Engineer: The target is a DUF1330 domain-containing protein from Bacteroidota: MEPNTSERLYITLLLFVKGGKENVFLEYEAAVLPILPKYNGMLHYRIRPEQTAYIQPKEDVPYEIHLVSFASDTDFDNYRQDPERQQYTPLFQESVEKIVLVKGHIMS

The starting binder is a nanobody: QLQLVESGGGLVQAGGSLRLSCTASGSTIRMGWFRQGPGKEREFVAVIFVSSGRKYYVDSVKGRFTISRDNAKNTLYLQMNSLKSEDTAVYYCAAVSENNSDKRYWGKGTRVTVSS

The predicted pose of the binder on its target:
């Protein structure tokens, strides 16, 4: 019997939103987050830090922090290429200043 | 739980028009239309964002379909003009509620058949 061929992929995202574009970003999220289950994706938490949330100040505070997972790298790639999701790219471009995206696997 | 009720489907000749309606039972932040043709996967057709009024369409319907919403009636419309046989599908209303923005709710669908 062979072990499982893949582990769940976990992705941490720090989302930095352009000033004054927060409502556009929230519309973007309302459009794309519901697509996750189509690709075996899960949203584990969604955090809105306060501007004073950094213990080490003087850095940009992300608008939101997400932990998501997918059953595989392939599922994540397919989510990014989803035809409906791609229609919402203008909302992302209008609202998001930058993202930091870090992927990995849970250590047992 | 958000409930969605579609109406307005039917049989129409190619080149004709139909108007679909969908009434939602509660507050929504985004409403849209999807369709599923025979032997095909359900595909995105159009969406309207309730607060901003922004609208998006799949390329194949641009210029022919218009999505709109009557805020007072909490009712979504899809005006379909210049219909083609490939528009034949079950059309589903979809919405994201104000109370649960990461979940999409679906209606039961309304059938549109475009005859040549």
């Amino acid at each position: 019997m062979e072990p499982n061929t893949s582990e769940r992929l976990y992705i941490t995202l720090l989302l930095f939103v352009k000033g004054g574009k927060e409502n556009v970003f929230l519309e973007y999220e309302a459009a794309v987050l519901p697509i996750l289950p189509k690709y075996n994706g899960m949203l584990h938490y969604r955090i809105r830090p306060e501007q004073t949330a950094y213990i080490q100040p003087k850095e940009d505070v992300p608008y939101e922090i997400h932990l998501v997972s997918f059953a595989s790298d392939t599922d994540f790639d397919n989510y990014r290429q989803d035809p409906e999701r791609q229609q919402y790219t203008p909302l992302f471009q209008e609202s998001v200043e930058k993202i930091v995206l870090v992927k990995g696997h849970i250590m047992s | 739980q958000l409930q969605l009720v579609e109406s307005g489907g039917g049989l129409v000749q190619a080149g004709g028009s139909l108007r679909l309606s969908c009434t939602a039972s509660g507050s929504t932040i985004r409403m849209g239309w999807f369709r599923q043709g025979p032997g095909k996967e359900r595909e995105f057709v159009a969406v309207i964002f309730v607060s901003s009024g922004r609208k998006y369409y799949v390329d194949s319907v641009k210029g022919r379909f218009t999505i709109s919403r009557d805020n007072a009636k909490n009712t979504l419309y899809l005006q379909m003009n210049s219909l083609k046989s490939e528009d034949t599908a079950v059309y589903y209303c979809a919405a994201v509620s104000e109370n649960n923005s990461d979940k999409r709710y679906w209606g039961k669908g309304t059938r549109v058949t475009v005859s040549s």

Where do they meet?

Analyst: On a mostly helical target surface, where Ala30, Ala31, Tyr88 and Leu91 lie among the acidic Glu27, Glu84 and Glu94. Numbering is sequential along each chain, with no antibody scheme. All structures and outcomes come from comparing predicted complexes, not from measurement.

Engineer: What does changing the binder's Phe49 to Leu do?

Analyst: Predicted affinity is lower. Phe49 sits against the target's Glu27, Ala31, Tyr88 and Leu91. With leucine the binder has no reliable placement, perhaps because the smaller side chain cannot span that patch.

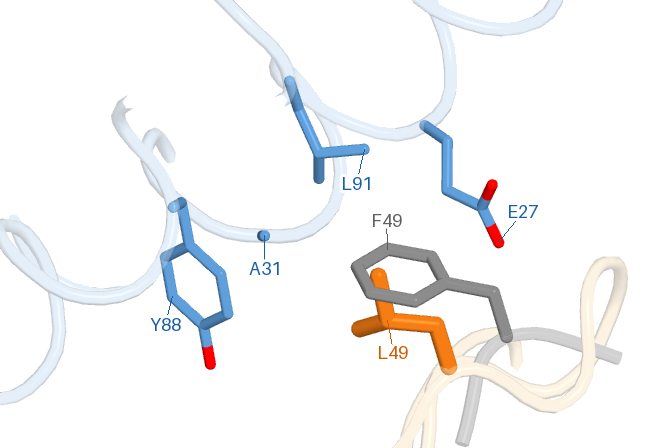
Binder Phe49 to Leu beside target Glu27, Ala31, Tyr88 and Leu91, with the old side chain gray, the new one orange and target residues blue. Only one of the repeated predictions is pictured each time, with dashes for its possible hydrogen bonds; the discussion ignores those that don't recur across predictions.

Engineer: And Phe49 to Val?

Analyst: It comes out behind in the prediction, with no dependable pose. Valine is hydrophobic but shorter still, and probably leaves much of the ring's space empty.

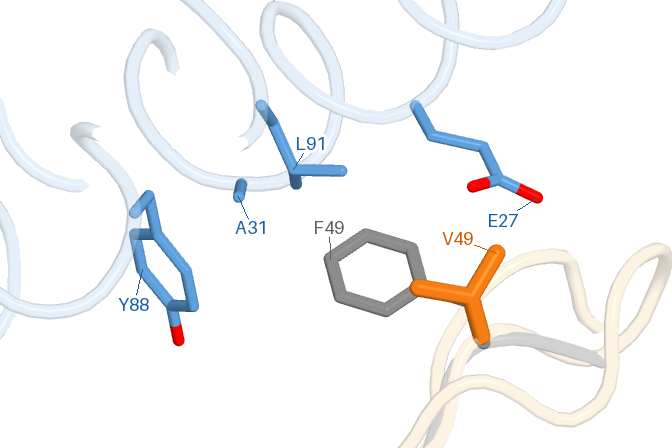
Phe49 to Val, laid onto the parent's pose, with target Glu27, Ala31, Tyr88 and Leu91.

Engineer: What about Asp102 to Lys, in the binder's CDR3 loop?

Analyst: That is expected to hurt. Asp102 only grazes the target's Leu33, Pro34 and Leu43, and the variant's placement is uncertain. A long, positive side chain may suit those nonpolar neighbours poorly.

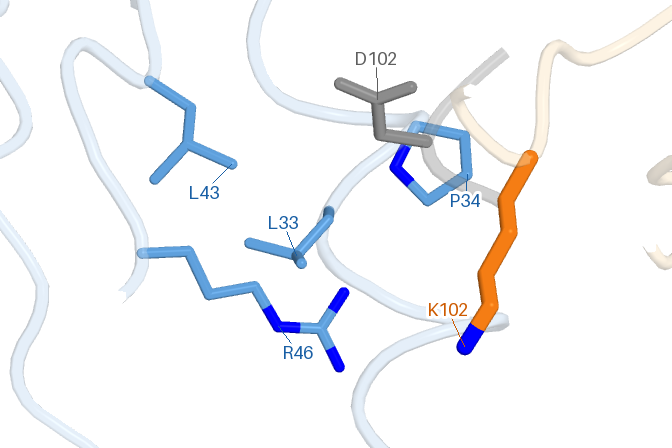
Asp102 to Lys, laid onto the parent's pose, with target Leu33, Pro34, Leu43 and Arg46.

Engineer: How does the binder's Ser52 to His fare?

Analyst: It is a predicted loss. Ser52 hydrogen-bonds to the target's Glu27 through both backbone and side chain. Histidine may be awkward to fit here, though the variant gives no trustworthy pose to check.

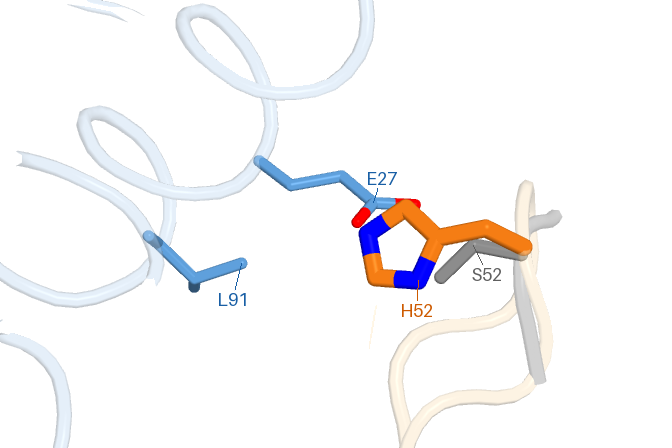
Ser52 to His, laid onto the parent's pose, with target Glu27 and Leu91.

Engineer: And the binder's Arg54 to Tyr?

Analyst: Predicted affinity drops. Arg54 forms salt bridges with the target's Glu27 and Glu94 and leans on Leu91. Neutral tyrosine cannot pair those charges, which may be why no clear binding mode emerges.

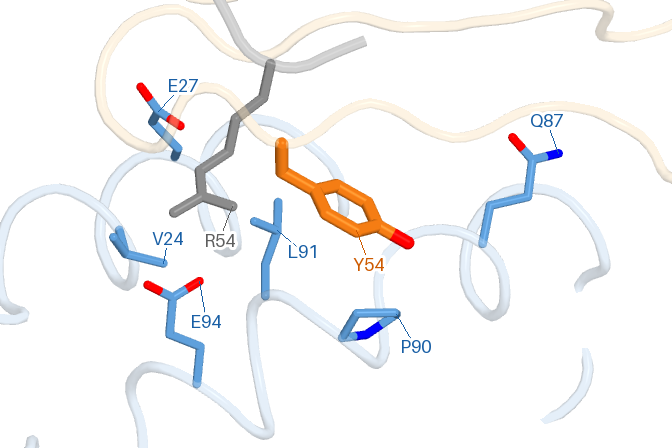
Arg54 to Tyr among target residues including Glu27, Leu91 and Glu94.

Engineer: What if the binder's Phe49 goes to Tyr?

Analyst: The prediction puts it behind the parent, without a settled pose. The ring survives, so the added hydroxyl is presumably hard to accommodate in the patch around target Ala31 and Leu91.

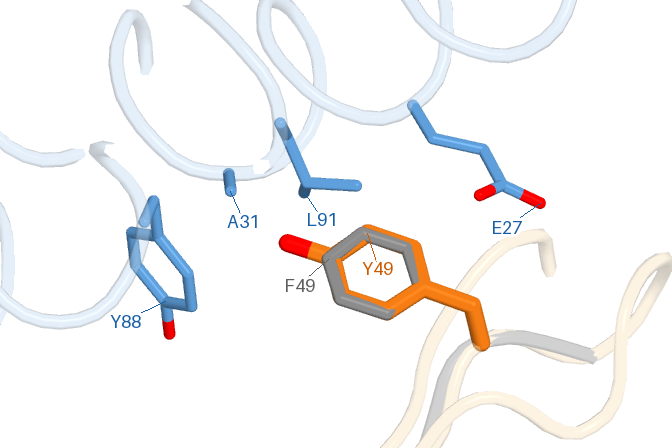
Phe49 to Tyr, laid onto the parent's pose, with target Glu27, Ala31, Tyr88 and Leu91.

Engineer: And Phe49 to Asn?

Analyst: Also a predicted loss, again with uncertain placement. A small amide seems a poor substitute for the ring's packing. Together, the four replacements suggest that both size and nonpolar character matter here.

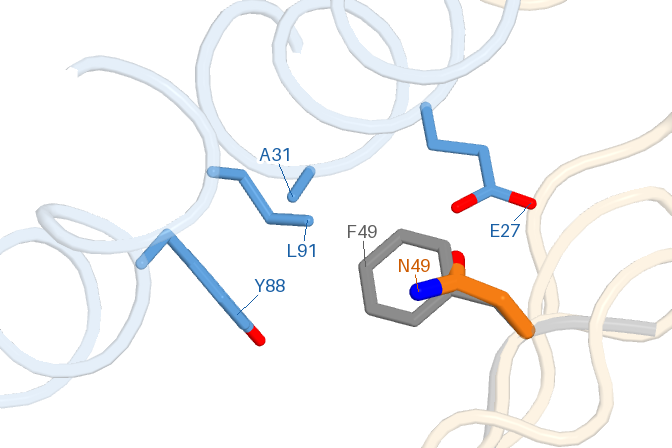
Phe49 to Asn, laid onto the parent's pose, with target Glu27, Ala31, Tyr88 and Leu91.

Engineer: Suppose the binder takes Ser52 to His and Tyr56 to Phe together?

Analyst: Predicted affinity is about level, so the starting design remains the parent. His52 hydrogen-bonds to target Glu27, as does binder Ser51. Phe56 keeps tyrosine's contacts with target Tyr88 and Leu91, adding Gln87 and Pro90. However, binder Arg30 and Arg54 lose their salt bridges to target Glu84 and Glu27, respectively. Since His52 alone falls behind, Phe56 may be compensating.

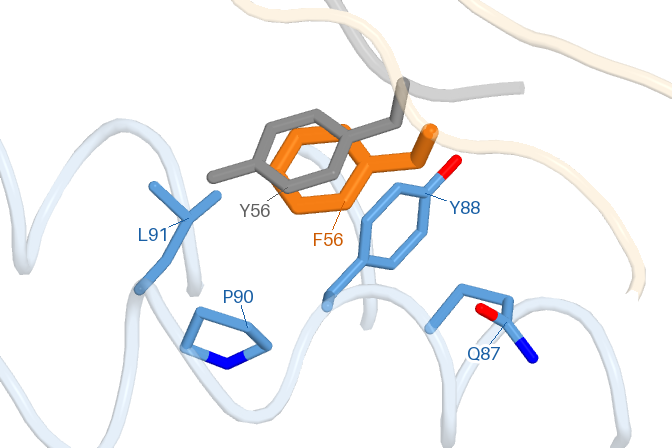
Tyr56 to Phe with target Gln87, Tyr88, Pro90 and Leu91.

Engineer: What about the binder's Ser101 to Lys?

Analyst: This mutation is expected to hurt. Ser101 lightly brushes the target's Ala30, Pro34 and Arg46. The variant cannot be placed reliably, and repulsion between lysine and that arginine is one possible cause.

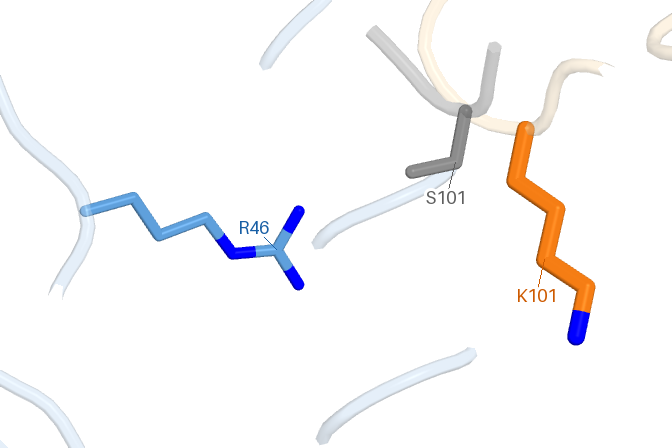
Ser101 to Lys beside target Arg46.

Engineer: And the binder's Tyr56 to Ile?

Analyst: Predicted affinity is far higher, and this becomes the parent. Like tyrosine, isoleucine touches the target's Tyr88 and Leu91. Tyr88 now meets binder Phe44 instead of Val47 and Phe49, and binder Ser52 loses its backbone bond to target Glu27. A compact, branched hydrophobe may let the surfaces settle better, though the contacts alone don't explain so large a gain.

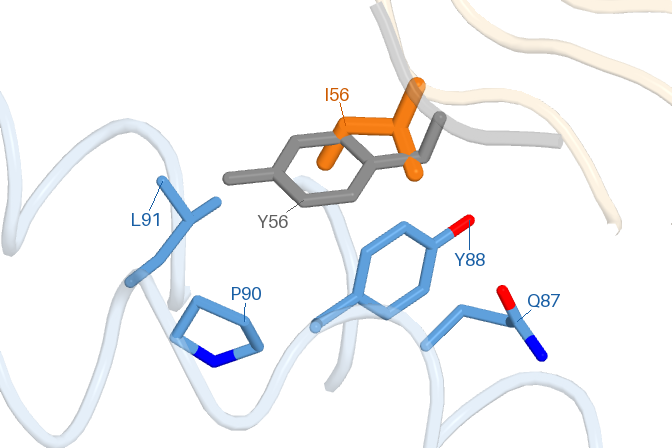
Tyr56 to Ile with target Gln87, Tyr88, Pro90 and Leu91.

Engineer: On that parent, what does Asp102 to Ala do?

Analyst: It comes out ahead in the prediction and is carried forward. Asp102 rests against the target's Leu43, while alanine just skims Leu33, Pro34 and Leu43. The benefit plausibly comes from removing a charge beside a nonpolar patch, which also fits the lysine result.

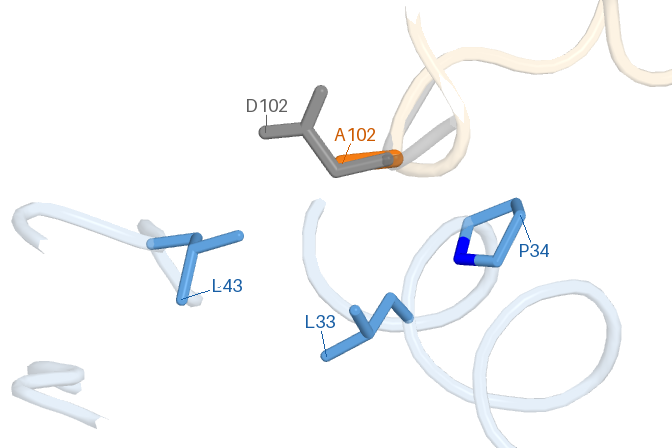
Asp102 to Ala with target Leu33, Pro34 and Leu43.

Engineer: How about the binder's Ser52 to Asn?

Analyst: A large predicted loss. Asparagine still hydrogen-bonds to target Glu27, while binder Ile29 loses touch with target Ala30. That hardly accounts for the size of the drop, but this position may prefer a small side chain.

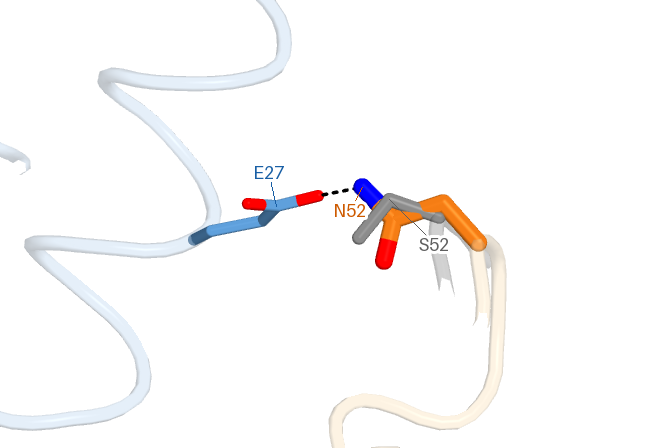
Ser52 to Asn beside target Glu27.

Engineer: And the binder's Ile56 to Asn?

Analyst: Predicted affinity is far lower. Asparagine trades packing against the target's Tyr88 and Leu91 for a hydrogen bond to Gln87. The two side chains are similar in size, so hydrophobic character appears to matter here.

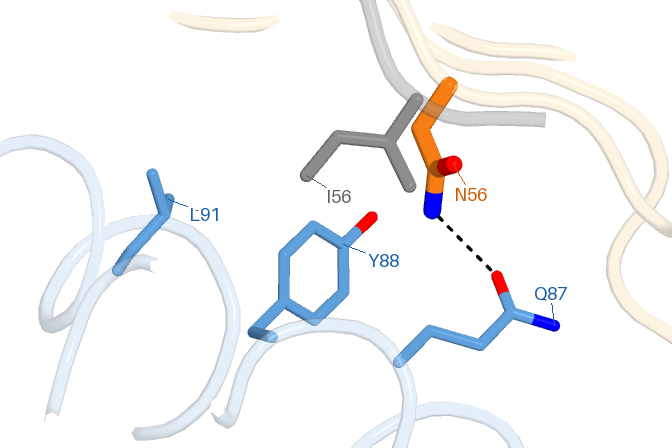
Ile56 to Asn with target Gln87, Tyr88 and Leu91.

Engineer: What happens with Ile56 to Tyr plus Ser101 to Ile in the binder?

Analyst: The pair comes out behind in the prediction. Ile101 replaces serine's hydrogen bond to target Arg46 with packing against target Glu29, Ala30 and Arg46. Tyr56 keeps target Tyr88 but loses Leu91, and binder Phe44 loses target Gln87 and Tyr88. The earlier single swap at position 56 makes tyrosine the likelier cause.

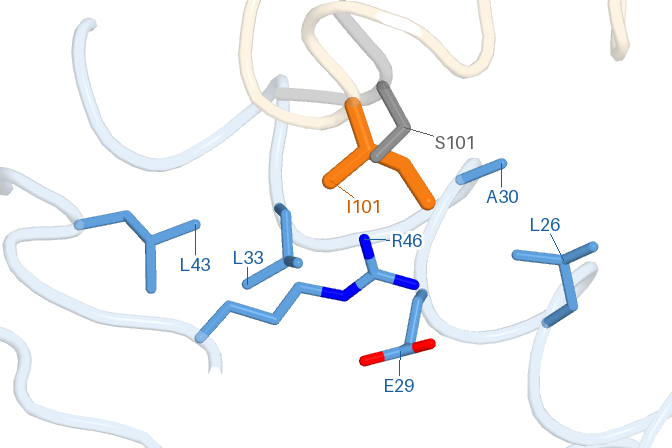
Ser101 to Ile with target Leu26, Glu29, Ala30, Leu33, Leu43 and Arg46.

Engineer: And the binder's Arg30 to Leu with Ser101 to Ile?

Analyst: Together they are expected to help, and both join the parent. Leu30 keeps arginine's contact with target Ala31 but gives up hydrogen bonds to the target's Tyr88 and Ala30 backbone. Ile101 again lies against target Glu29, Ala30 and Arg46, while binder Val47 and Ala102 pick up target Tyr88 and Leu43, respectively. Nonpolar packing may outweigh the lost bonds, but neither mutation is tested alone.

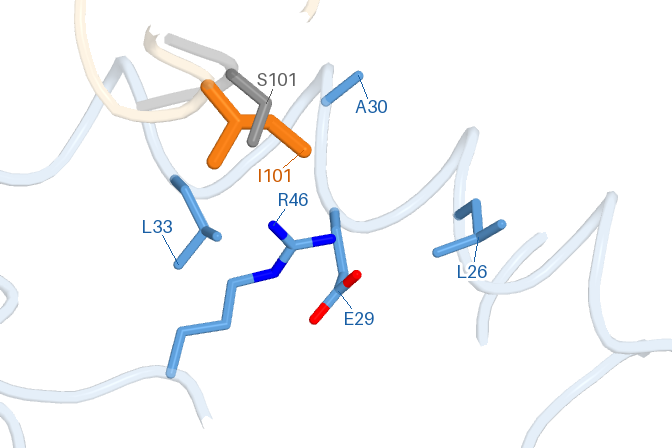
Ser101 to Ile with target Leu26, Glu29, Ala30, Leu33 and Arg46.

Engineer: What does the binder's Ile101 to Val do?

Analyst: Predicted affinity hardly moves, so isoleucine stays. Valine keeps the target's Arg46 but loses its Glu29 and Ala30, while binder Phe44 regains target Tyr88. Isoleucine's extra reach seems dispensable.

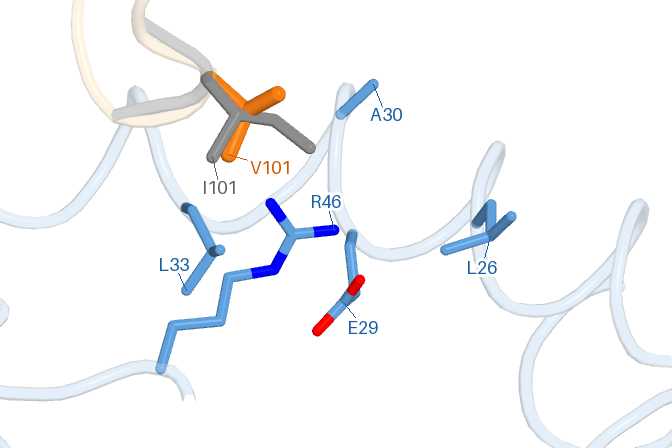
Ile101 to Val with target Leu26, Glu29, Ala30, Leu33 and Arg46.

Engineer: And the binder's Val47 to Tyr?

Analyst: This trial is roughly a tie in the prediction, and valine stays. Tyrosine keeps the contact with target Tyr88 and reaches Ala31, but binder Phe49 loses that same alanine. The larger ring may mostly redistribute packing.

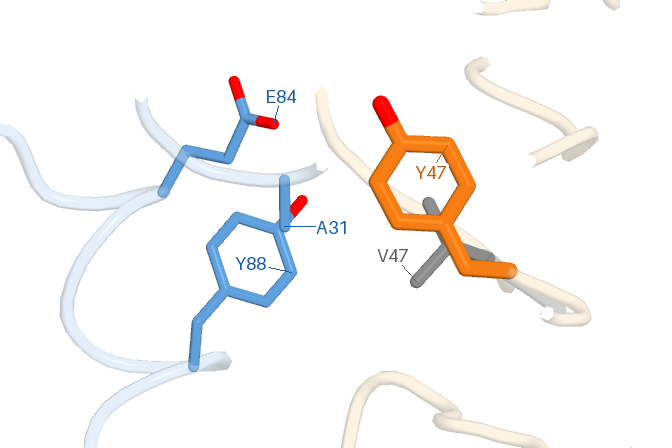
Val47 to Tyr with target Ala31, Glu84 and Tyr88.

Engineer: How about the binder's Ile29 to Arg?

Analyst: No real change is predicted, and the parent stands. Either side chain rests on target Ala30, so arginine's aliphatic stem may do the same job as isoleucine.

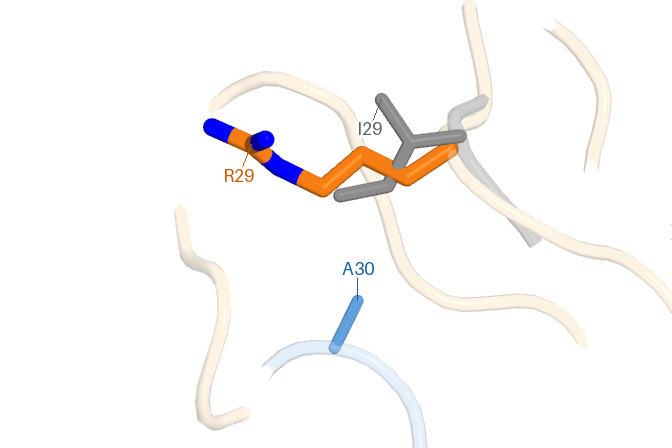
Ile29 to Arg beside target Ala30.

Engineer: And Val96 to Glu with Arg104 to Met in the binder?

Analyst: That pair lowers predicted affinity. Val96 touches target Pro34, whereas glutamate meets target Ala30. Methionine keeps Arg104's contact with Pro34 but loses the salt bridge to target Glu84, and binder Ile101 and Ala102 lose some packing. Making the binder more negative may suit this acidic site poorly, though the two effects cannot be separated.

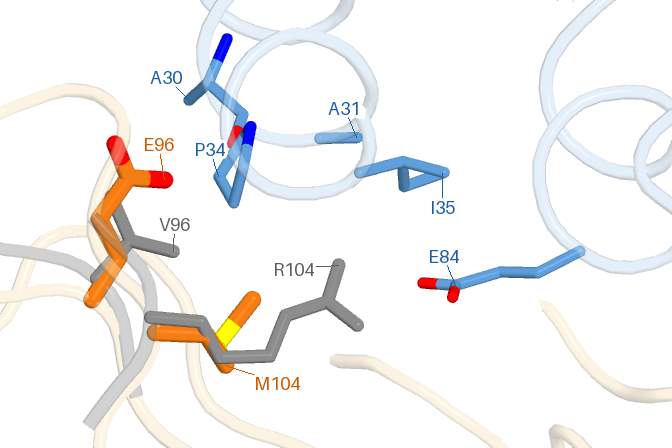
Val96 to Glu and Arg104 to Met with target Ala30, Ala31, Pro34, Ile35 and Glu84.

Engineer: Which design is best overall?

Analyst: The one carrying Arg30 to Leu, Tyr56 to Ile, Ser101 to Ile and Asp102 to Ala. It comes out far ahead of the start in the prediction, with a confidently modelled interface: QLQLVESGGGLVQAGGSLRLSCTASGSTILMGWFRQGPGKEREFVAVIFVSSGRKIYVDSVKGRFTISRDNAKNTLYLQMNSLKSEDTAVYYCAAVSENNIAKRYWGKGTRVTVSS

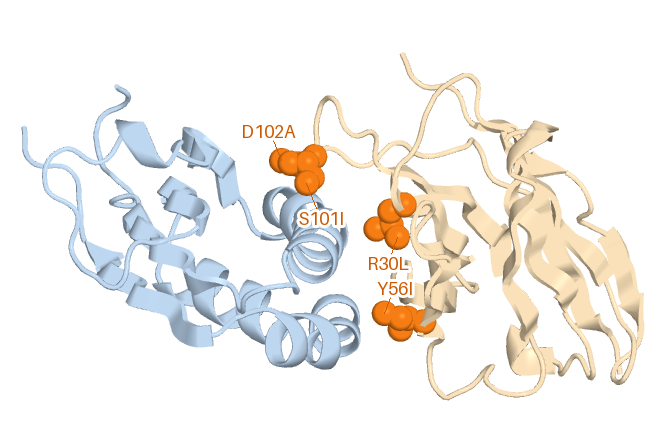
The whole final complex, target pale blue and binder pale orange, with side chains that differ from the start as orange spheres.

Engineer: So what does this target want from a binder?

Analyst: The predictions favor a hydrophobic centre. Binder Phe49 covers target Ala31 and Leu91, and a branched, nonpolar Ile56 meets target Tyr88 alongside binder Val47. Around that centre, they favor partners for the target's glutamates: a small Ser52 for Glu27, Arg54 for Glu27 and Glu94, and probably Arg104 for Glu84.

They also favor a small, uncharged residue at binder position 102, beside target Leu33 and Leu43, and nonpolar side chains at binder positions 30 and 101, taken as a pair. Arginine at 29, tyrosine at 47 and valine at 101 are tolerated.

The binder changes they disfavor are smaller or more polar residues at 49, tyrosine or asparagine at 56, lysine at 101 or 102, enlarging 52 on its own, and giving up the positive charge at 54.